# Side-chain preferences of a minibinder against a DUF371 protein

The target is a DUF371 domain-containing protein from Nitrososphaerota, and the sequence used here may represent a single domain of it.

Target sequence: MIIEEIEFNGHPEVRAEHKTTMEITMDKHLTEKGDCIIGVNAKIACNTLDDKIKEEIQKDNNKITIEIIVEDMKFKTKAMGSSKLSLKHKKDIVLRKSLFTCTRTVGINAEDAAIDVPRKMINRLRNPNVKGMFRIIIGEIE

The binder is a helical miniprotein of 89 residues.

Starting sequence: SEEATKEFQKLQASQGGLDPNKMVKALTSFLKRAKGKGLSEKELVKIYKKMVRKNFGKKAPKPKQLEMIAYDAADFLFLLEEEEAEENQ

Folding the sequences together gives this model.
Amino acid sequence: MIIEEIEFNGHPEVRAEHKTTMEITMDKHLTEKGDCIIGVNAKIACNTLDDKIKEEIQKDNNKITIEIIVEDMKFKTKAMGSSKLSLKHKKDIVLRKSLFTCTRTVGINAEDAAIDVPRKMINRLRNPNVKGMFRIIIGEIE
Amino acid sequence: SEEATKEFQKLQASQGGLDPNKMVKALTSFLKRAKGKGLSEKELVKIYKKMVRKNFGKKAPKPKQLEMIAYDAADFLFLLEEEEAEENQ
């Protein structure tokens, strides 16, 4: 089992209503068009993920678990890796329910998108002083 | 519209057919051009879904899959616009 943990902050404009993706970004600004964004000021992005995590994400059909932790709340979802995921984007990390691959995609065929994150958690993420943790987990948790 | 029909015919001629990446990229080019001609993204997505179902029949992605392709194309358009802005700095 290997884990990447990525801190991010909330933002007053977080909506998290997008039906097919969810995103964290290193940018500090968010507009109403960022319907998939759940957090800002992420500490790293696709291109700065640990090399061992990148290698596992880039394996076709490799199972990925994503956990989002905000205060005492945890949300868990699953996705798949792909050899088509370049992981070159410098600012963003995106999880997709579809099979589309681009430079900011970290996982495809995801079970959940931004709209599926519990509203209680999203409500807290509208506070810019609230911190979240985005965890990318590969392998079984014992 | 006539322009929407031409873009759809380009998608049909694609060697990848129903390849998700090719469909997203083709629709993204279509949305970018149409945005400049005054049609809304929602209007173009509705036309796209109708035309794909009409022209592909049983081979067309199901309505839910077409919706996901449309959302991916809108997202990819944003990414391309962001990359273009960074290249021009």

The site on the target is built mostly from loops. One presents H18, K19 and T20, while another runs from K97 to R104 and includes the hydrophobic L99 and F100, with R96 just before it on a strand. The starting binder meets this surface mainly through helix 4, with further contacts from helix 2.

All structures and effects on binding described here are computed rather than measured, and they may be mistaken. Mutations are always in the binder, and each variant is compared with the working design, meaning the best design up to that point.

## Helix 4 and the neighbouring helix 2

The first variant places V24I and D72S on the binder, and predicted affinity falls sharply relative to the starting design. Binder V24, in helix 2, rests against target F100. Binder D72, in helix 4, touches the same ring, forms a salt bridge with target R96 and hydrogen-bonds to target S98. The variant cannot be placed reliably on the target, so its new contacts are unknown. Serine is shorter than aspartate and uncharged, which makes the loss of the salt bridge a plausible cause, although the bulkier isoleucine may also contribute. Neither mutation is kept.

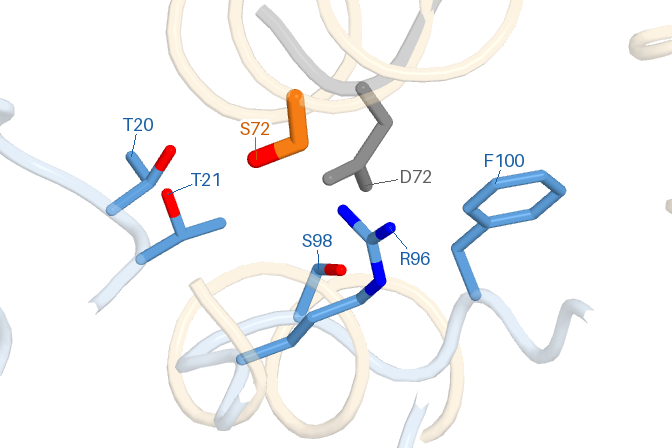
D72S, with the variant laid onto the earlier design's pose, showing the old side chain in gray, the new one in orange and target T20, T21, R96, S98 and F100 in blue. Throughout, dashed lines are the polar contacts of just the one model drawn; the description keeps to bonds found in a majority of the models.

If F78M, L79A and E86K are introduced further along helix 4, binding is predicted to be impaired. Binder M78 reaches target K33, whereas F78 has no steady partner. However, shortening binder L79 to alanine trades its packing against target C102 for a glancing contact with target R104. At binder position 86, a salt bridge with target K91 gives way to lysine facing lysine. Lost packing and charge repulsion probably outweigh the new contact, and the starting design stays in place.

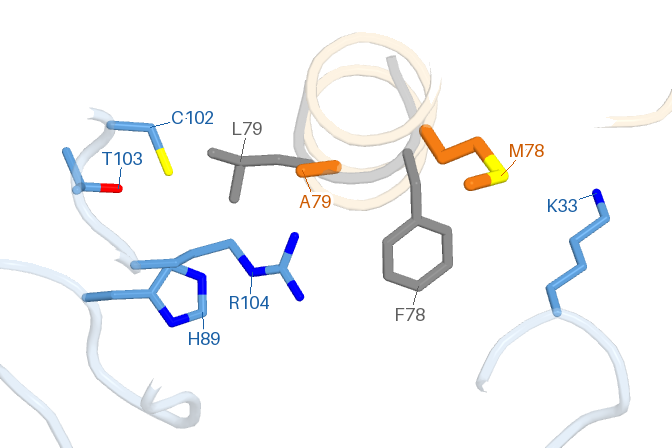
L79A and F78M beside target K33, H89, C102, T103 and R104.

The combination of L44V and Y71F strengthens modelled binding to the target. Binder position 44, in helix 3, has no steady target contact with either side chain, and the ring at position 71 lies against target H18 and T20 both before and after. The contacts therefore do not explain the gain. Removing the tyrosine hydroxyl may spare the cost of partly burying a polar group, but an effect of V44 within the binder is also possible. Both mutations enter the working design.

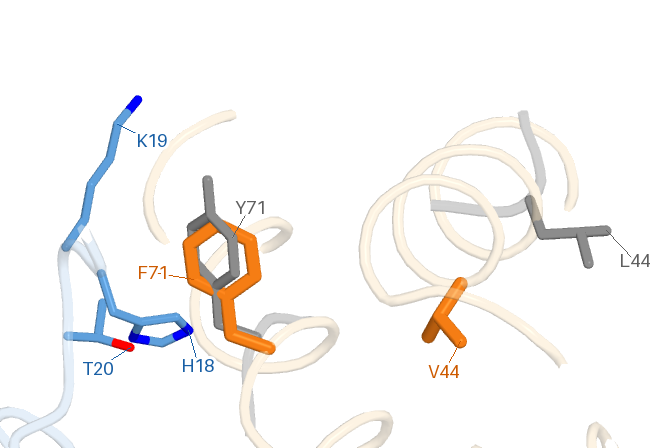
Y71F and L44V, with target H18, K19 and T20.

For P20A with E81M, the predicted direction of binding is steeply downward. In the working design, binder P20 in helix 2 sits against target L99, and binder E81 in helix 4 pairs with target K33. No dependable complex emerges for the variant. Alanine offers less surface and less backbone rigidity than proline, and methionine cannot form a salt bridge, so either mutation could be responsible. Both are discarded.

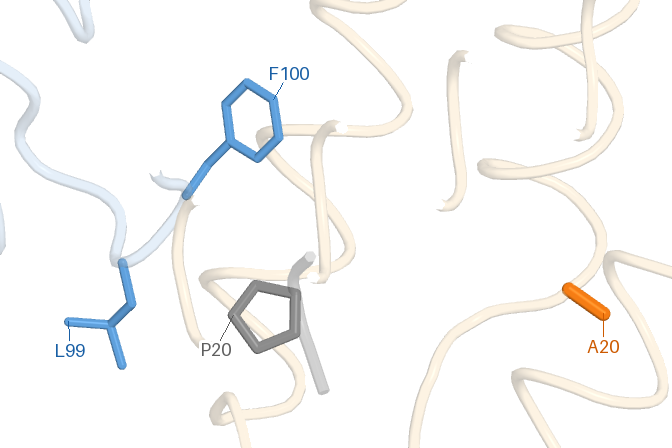
P20A near target L99 and F100, with the variant laid onto the earlier design's pose.

## The surface around target F100

Taken together, G38Y, D75L and F76Y are a large predicted loss for binding. Binder G38 lies in a loop without steady target contact, D75 forms salt bridges with target R96 and R104, and F76 lies against target F100 and C102. The variant has no trustworthy bound arrangement and is set aside. Leucine at position 75 would deprive the arginines of their acidic partner, a likely penalty, although replacing a flexible loop glycine or adding a hydroxyl to the ring could matter too.

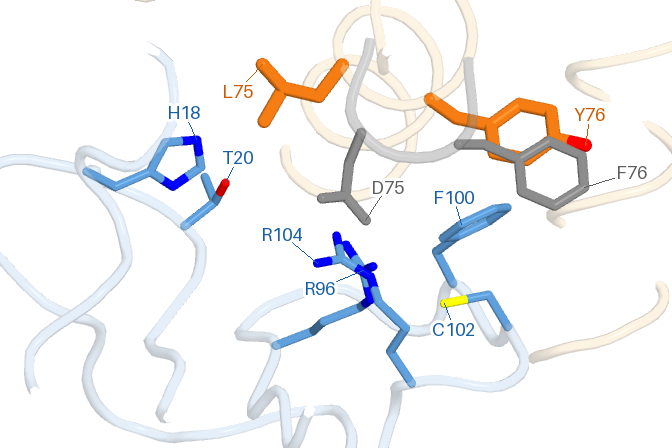
F76Y and D75L among target H18, T20, R96, F100, C102 and R104.

E41R and F76Y, when placed in the working design, shift computed binding unfavorably. Binder E41, in helix 3, hydrogen-bonds to target H18, whereas R41 finds no steady partner. Binder Y76 keeps the contacts that phenylalanine makes with target F100 and C102. The lost hydrogen bond is thus the visible difference, though the hydroxyl may carry its own cost. Because Y76 still permits a defined complex here, it is unlikely to explain the previous variant's larger loss alone. The working design is unchanged.

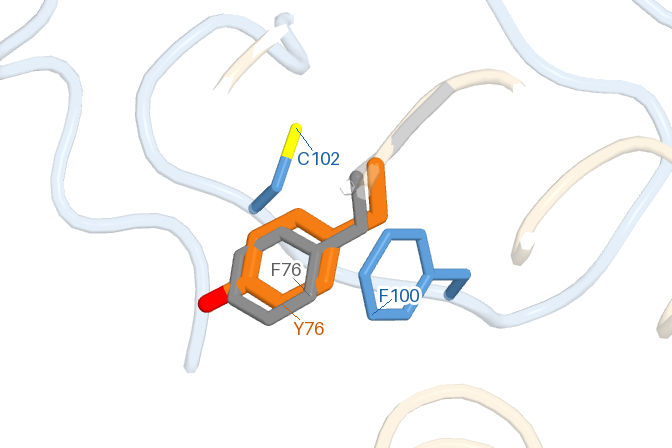
F76Y next to target F100 and C102.

With A4E, Q9F and N21K on the binder, predicted affinity increases relative to the working design. Positions 4 and 9, in helix 1, have no steady target contact before or after, and K21 gives up the hydrogen bonds that N21 makes with target T101.

The binder as a whole, however, shifts on the target. In helix 1, F8 now meets target F100, and L11 meets target L99 and F100. In exchange, binder V24 leaves target F100, binder F76 leaves target C102, and binder E86 loses its salt bridge with target K91. Better coverage of the hydrophobic patch may account for the gain, but no single mutation can be credited. All three are carried forward.

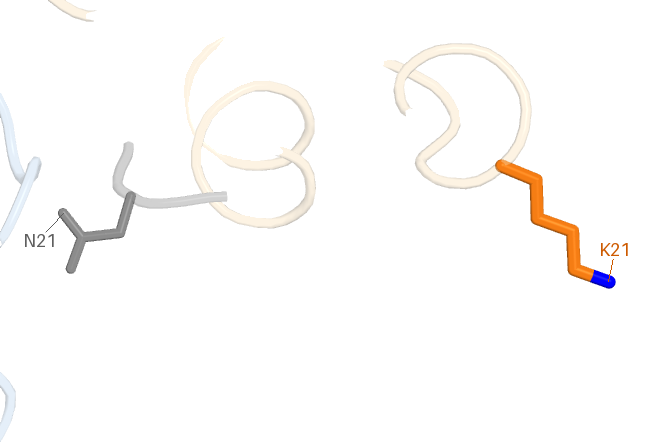
N21K, with the old binder laid onto the new pose and no target residue close enough to be drawn.

## The target's H18 loop and its basic neighbours

If F71A and D75L are introduced, the expected result is a severe impairment of binding. Alanine removes the binder ring that covers target H18 and T20. Leucine removes the charge of binder D75, which pairs with target R96 and R104 and at this stage also touches target F100. The variant yields no reliable placement and is not kept. D75L again accompanies a large loss, consistent with a need for an acid here, although it is not tested alone.

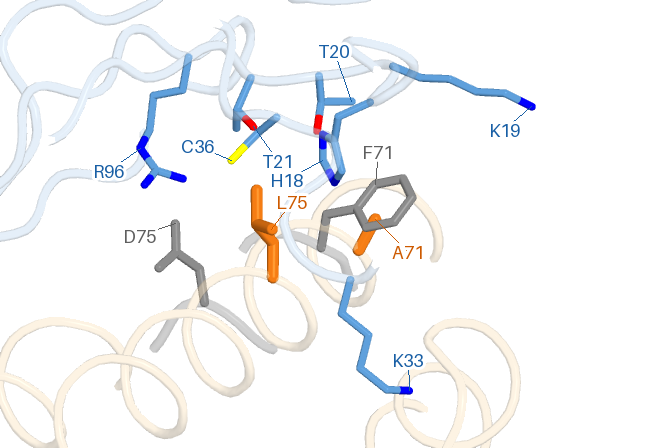
D75L and F71A, with target H18, K19, T20, T21, K33, C36 and R96.

The set P63A, F78R and L79S weakens predicted binding to the target. Binder position 63 makes no steady contact in either form. Binder F78, which now leans on target K33, becomes an arginine close to the like charge of target R104. Binder L79 lies against target C102 and R104, and the small, polar serine maintains neither contact. Repulsion and reduced packing are both reasonable explanations, and the mutations are dropped.

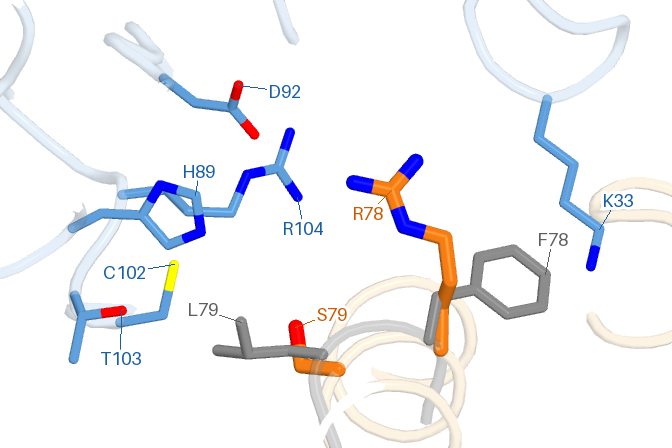
F78R and L79S near target K33, H89, D92, C102, T103 and R104.

For E41F, P61V and F71Y, modelled binding moves strongly downward. Binder F41 replaces the hydrogen bond to target H18 with a backbone hydrogen bond to target E32 and packing against target K33. Binder loop position 61 remains without steady contact, and Y71 keeps target H18 but loses T20. Elsewhere, binder L11 separates from target L99 and F100, and binder Q15 loses its hydrogen bond to the backbone of target L99. The new contacts seem not to compensate for this loosening of helix 1, and the working design stands.

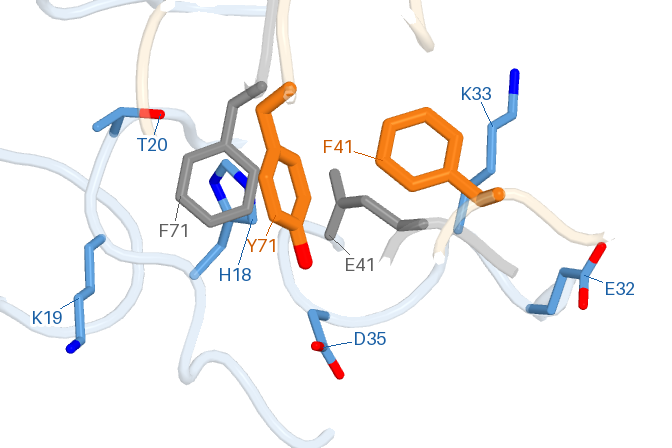
F71Y and E41F, with target H18, K19, T20, E32, K33 and D35.

## Where target T20 meets K97 and S98

On the computed evidence, K6E with M68L is a gain for binding. Binder position 6 has no steady target contact as either lysine or glutamate. Binder L68, like the methionine it replaces, nestles against target T20, K97 and S98, so the contacts give no direct explanation. Leucine has fewer rotatable bonds and may fill this space at a lower entropic cost. Alternatively, the charge reversal at position 6 may suit a site rich in basic residues. Both mutations join the working design.

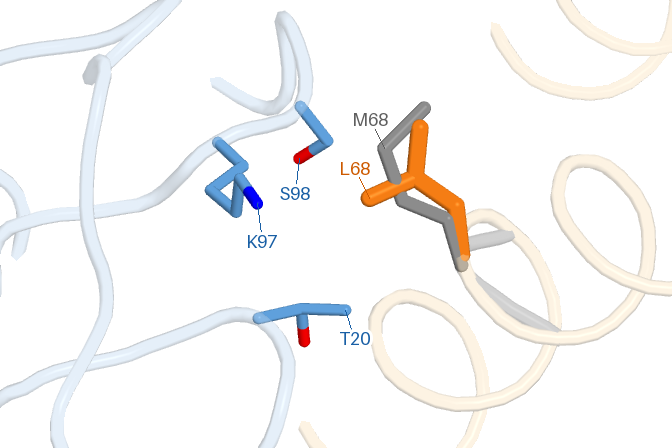
M68L beside target T20, K97 and S98.

Placed in this working design, K21E, L68I and F71Y shift predicted binding unfavorably. Binder position 21 remains without a steady partner. Binder I68 retains target T20 and S98 but loses K97, perhaps because isoleucine branches nearer the backbone and fills the space differently. Binder Y71 again touches target H18 without T20. This agrees with a preference for phenylalanine, although tyrosine does reach target T20 in the starting design. None of these mutations is retained.

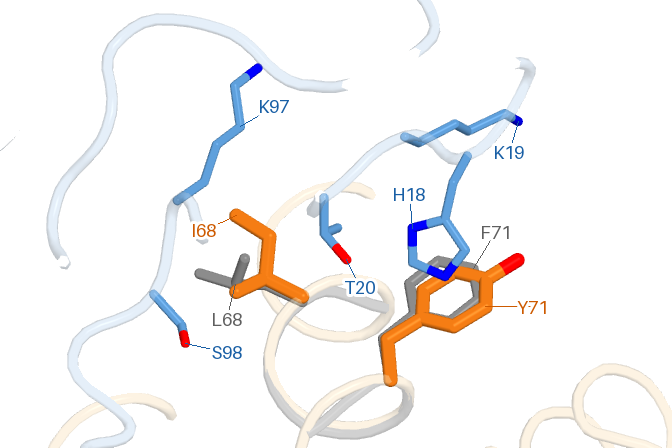
L68I and F71Y among target H18, K19, T20, K97 and S98.

The variant bearing E67R and D72G has much lower predicted affinity than the working design. Binder E67 forms a salt bridge with target K19, and binder D72 engages target R96, S98 and F100. No credible complex is obtained after mutation. Arginine would bring a positive charge toward a lysine, while glycine would remove the aspartate's interactions and could destabilize the helix. Both mutations take acids away from a basic surface, which plausibly explains the loss, and neither is kept.

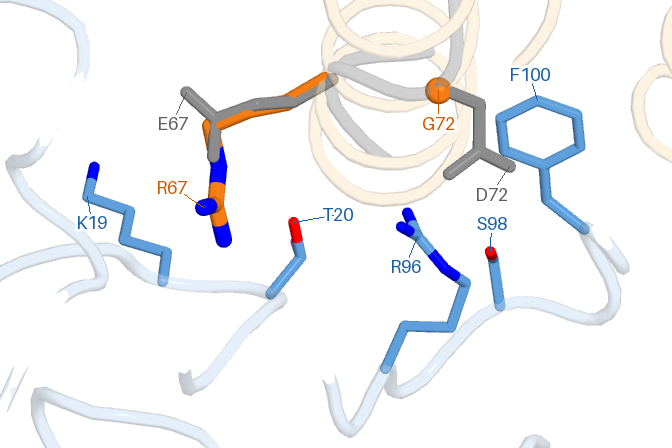
D72G and E67R, with the variant laid onto the earlier design's pose beside target K19, T20, R96, S98 and F100.

## Helices 1 and 4 across the site

If E7Q and L68Y are introduced, binding is expected to be greatly impaired. The neutral Q7 loses the salt bridge that binder E7 makes with target K84. Binder Y68 touches target T20 and K97 but no longer S98, and the salt bridge between binder E81 and target K33 also disappears. Tyrosine may be too large for the space that leucine occupies, disturbing helix 4 further along, but its effect cannot be separated from that of the lost charge. The variant is discarded.

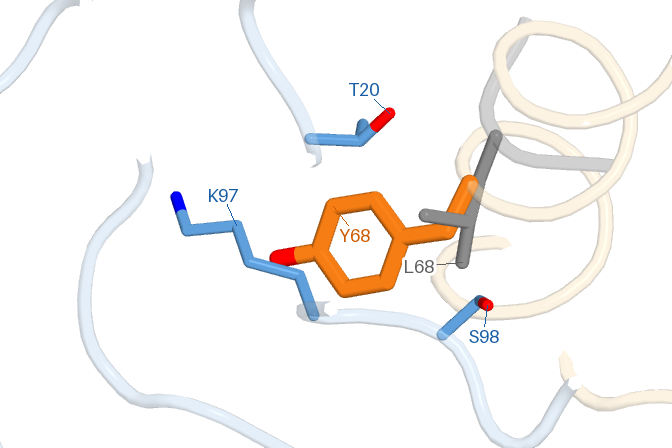
L68Y next to target T20, K97 and S98.

Pairing F8T with F78I greatly weakens modelled binding. Binder T8 still touches target F100, but its neighbours in helix 1 let go: E7 parts from target K84, and L11 from target L99 and F100. Binder I78 only grazes target R104, in place of the phenylalanine's contact with target K33, while binder L79 gains packing against target R104. Both mutations replace a broad ring with a smaller, β-branched side chain less suited to a helix, which may unseat helix 1. Neither is carried forward.

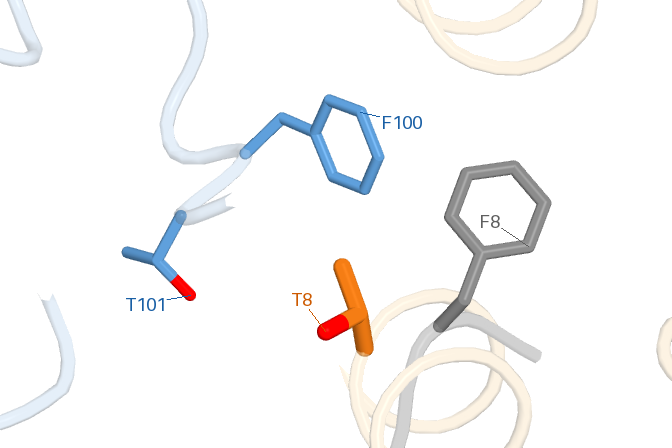
F8T beside target F100 and T101.

For Q15K, D75W and L79N, the predicted direction of binding is sharply downward. Binder Q15 lies against target L99 and hydrogen-bonds to its backbone, D75 pairs with target R96 and R104, and L79 only brushes target H89, C102 and T103. The variant cannot be positioned with confidence and is not adopted. A bulky, uncharged tryptophan beside the arginines is a likely cause, in keeping with the D75L variants, though the other mutations may share responsibility.

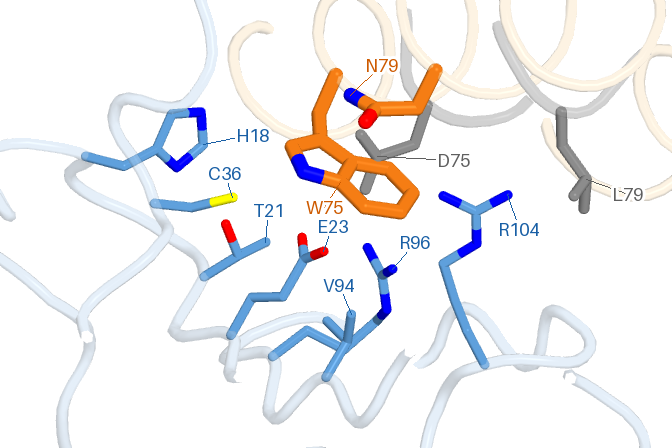
D75W and L79N, with target H18, T21, E23, C36, V94, R96 and R104.

## The interface as a whole

The best design is the working design established by K6E and M68L. It carries A4E, K6E, Q9F, N21K, L44V, M68L and Y71F, and its predicted binding is far better than that of the starting design.

Final sequence: SEEETEEFFKLQASQGGLDPKKMVKALTSFLKRAKGKGLSEKEVVKIYKKMVRKNFGKKAPKPKQLELIAFDAADFLFLLEEEEAEENQ

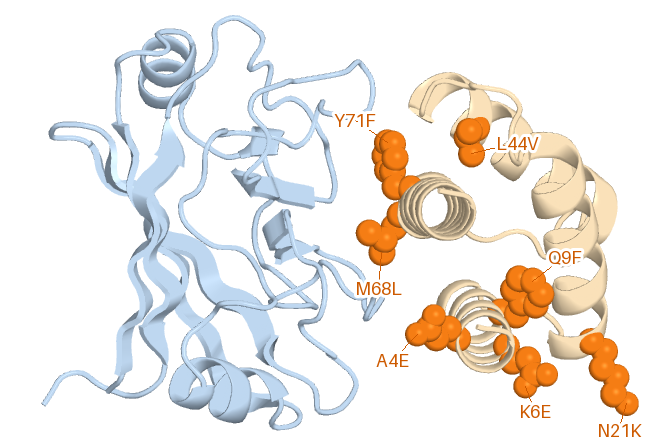
The whole final complex, with the target in pale blue, the binder in pale orange and the side chains that differ from the start as orange spheres.

The predictions favor a binder that meets this basic site with well-placed acids. At the centre, binder D72 pairs with target R96, and binder D75 with target R96 and R104. Every variant that replaces either aspartate suffers a large predicted loss, although each also carries other mutations. Around them, binder E7, E67, E81 and E86 pair with target K84, K19, K33 and K90, respectively, while binder E41 and E82 hydrogen-bond to target H18 and H89.

The favored nonpolar side chains appear to depend on shape. Leucine at binder position 68 suits the space beside target T20, K97 and S98, and phenylalanine at position 71 suits target H18 and T20. Binder F8, L11, Q15 and F76 together cover the target's L99 and F100 patch, and binder F78 rests against target K33.

The predictions argue against removing the central acids, placing positive charges beside the target's lysines and arginines, shrinking the aromatic side chains, or using isoleucine or tyrosine at binder position 68. They also disfavor changes that draw helix 1 away from the hydrophobic patch. The variants with predicted gains all preserve the central acids, and consist of conservative substitutions or changes at positions that end up without steady target contact.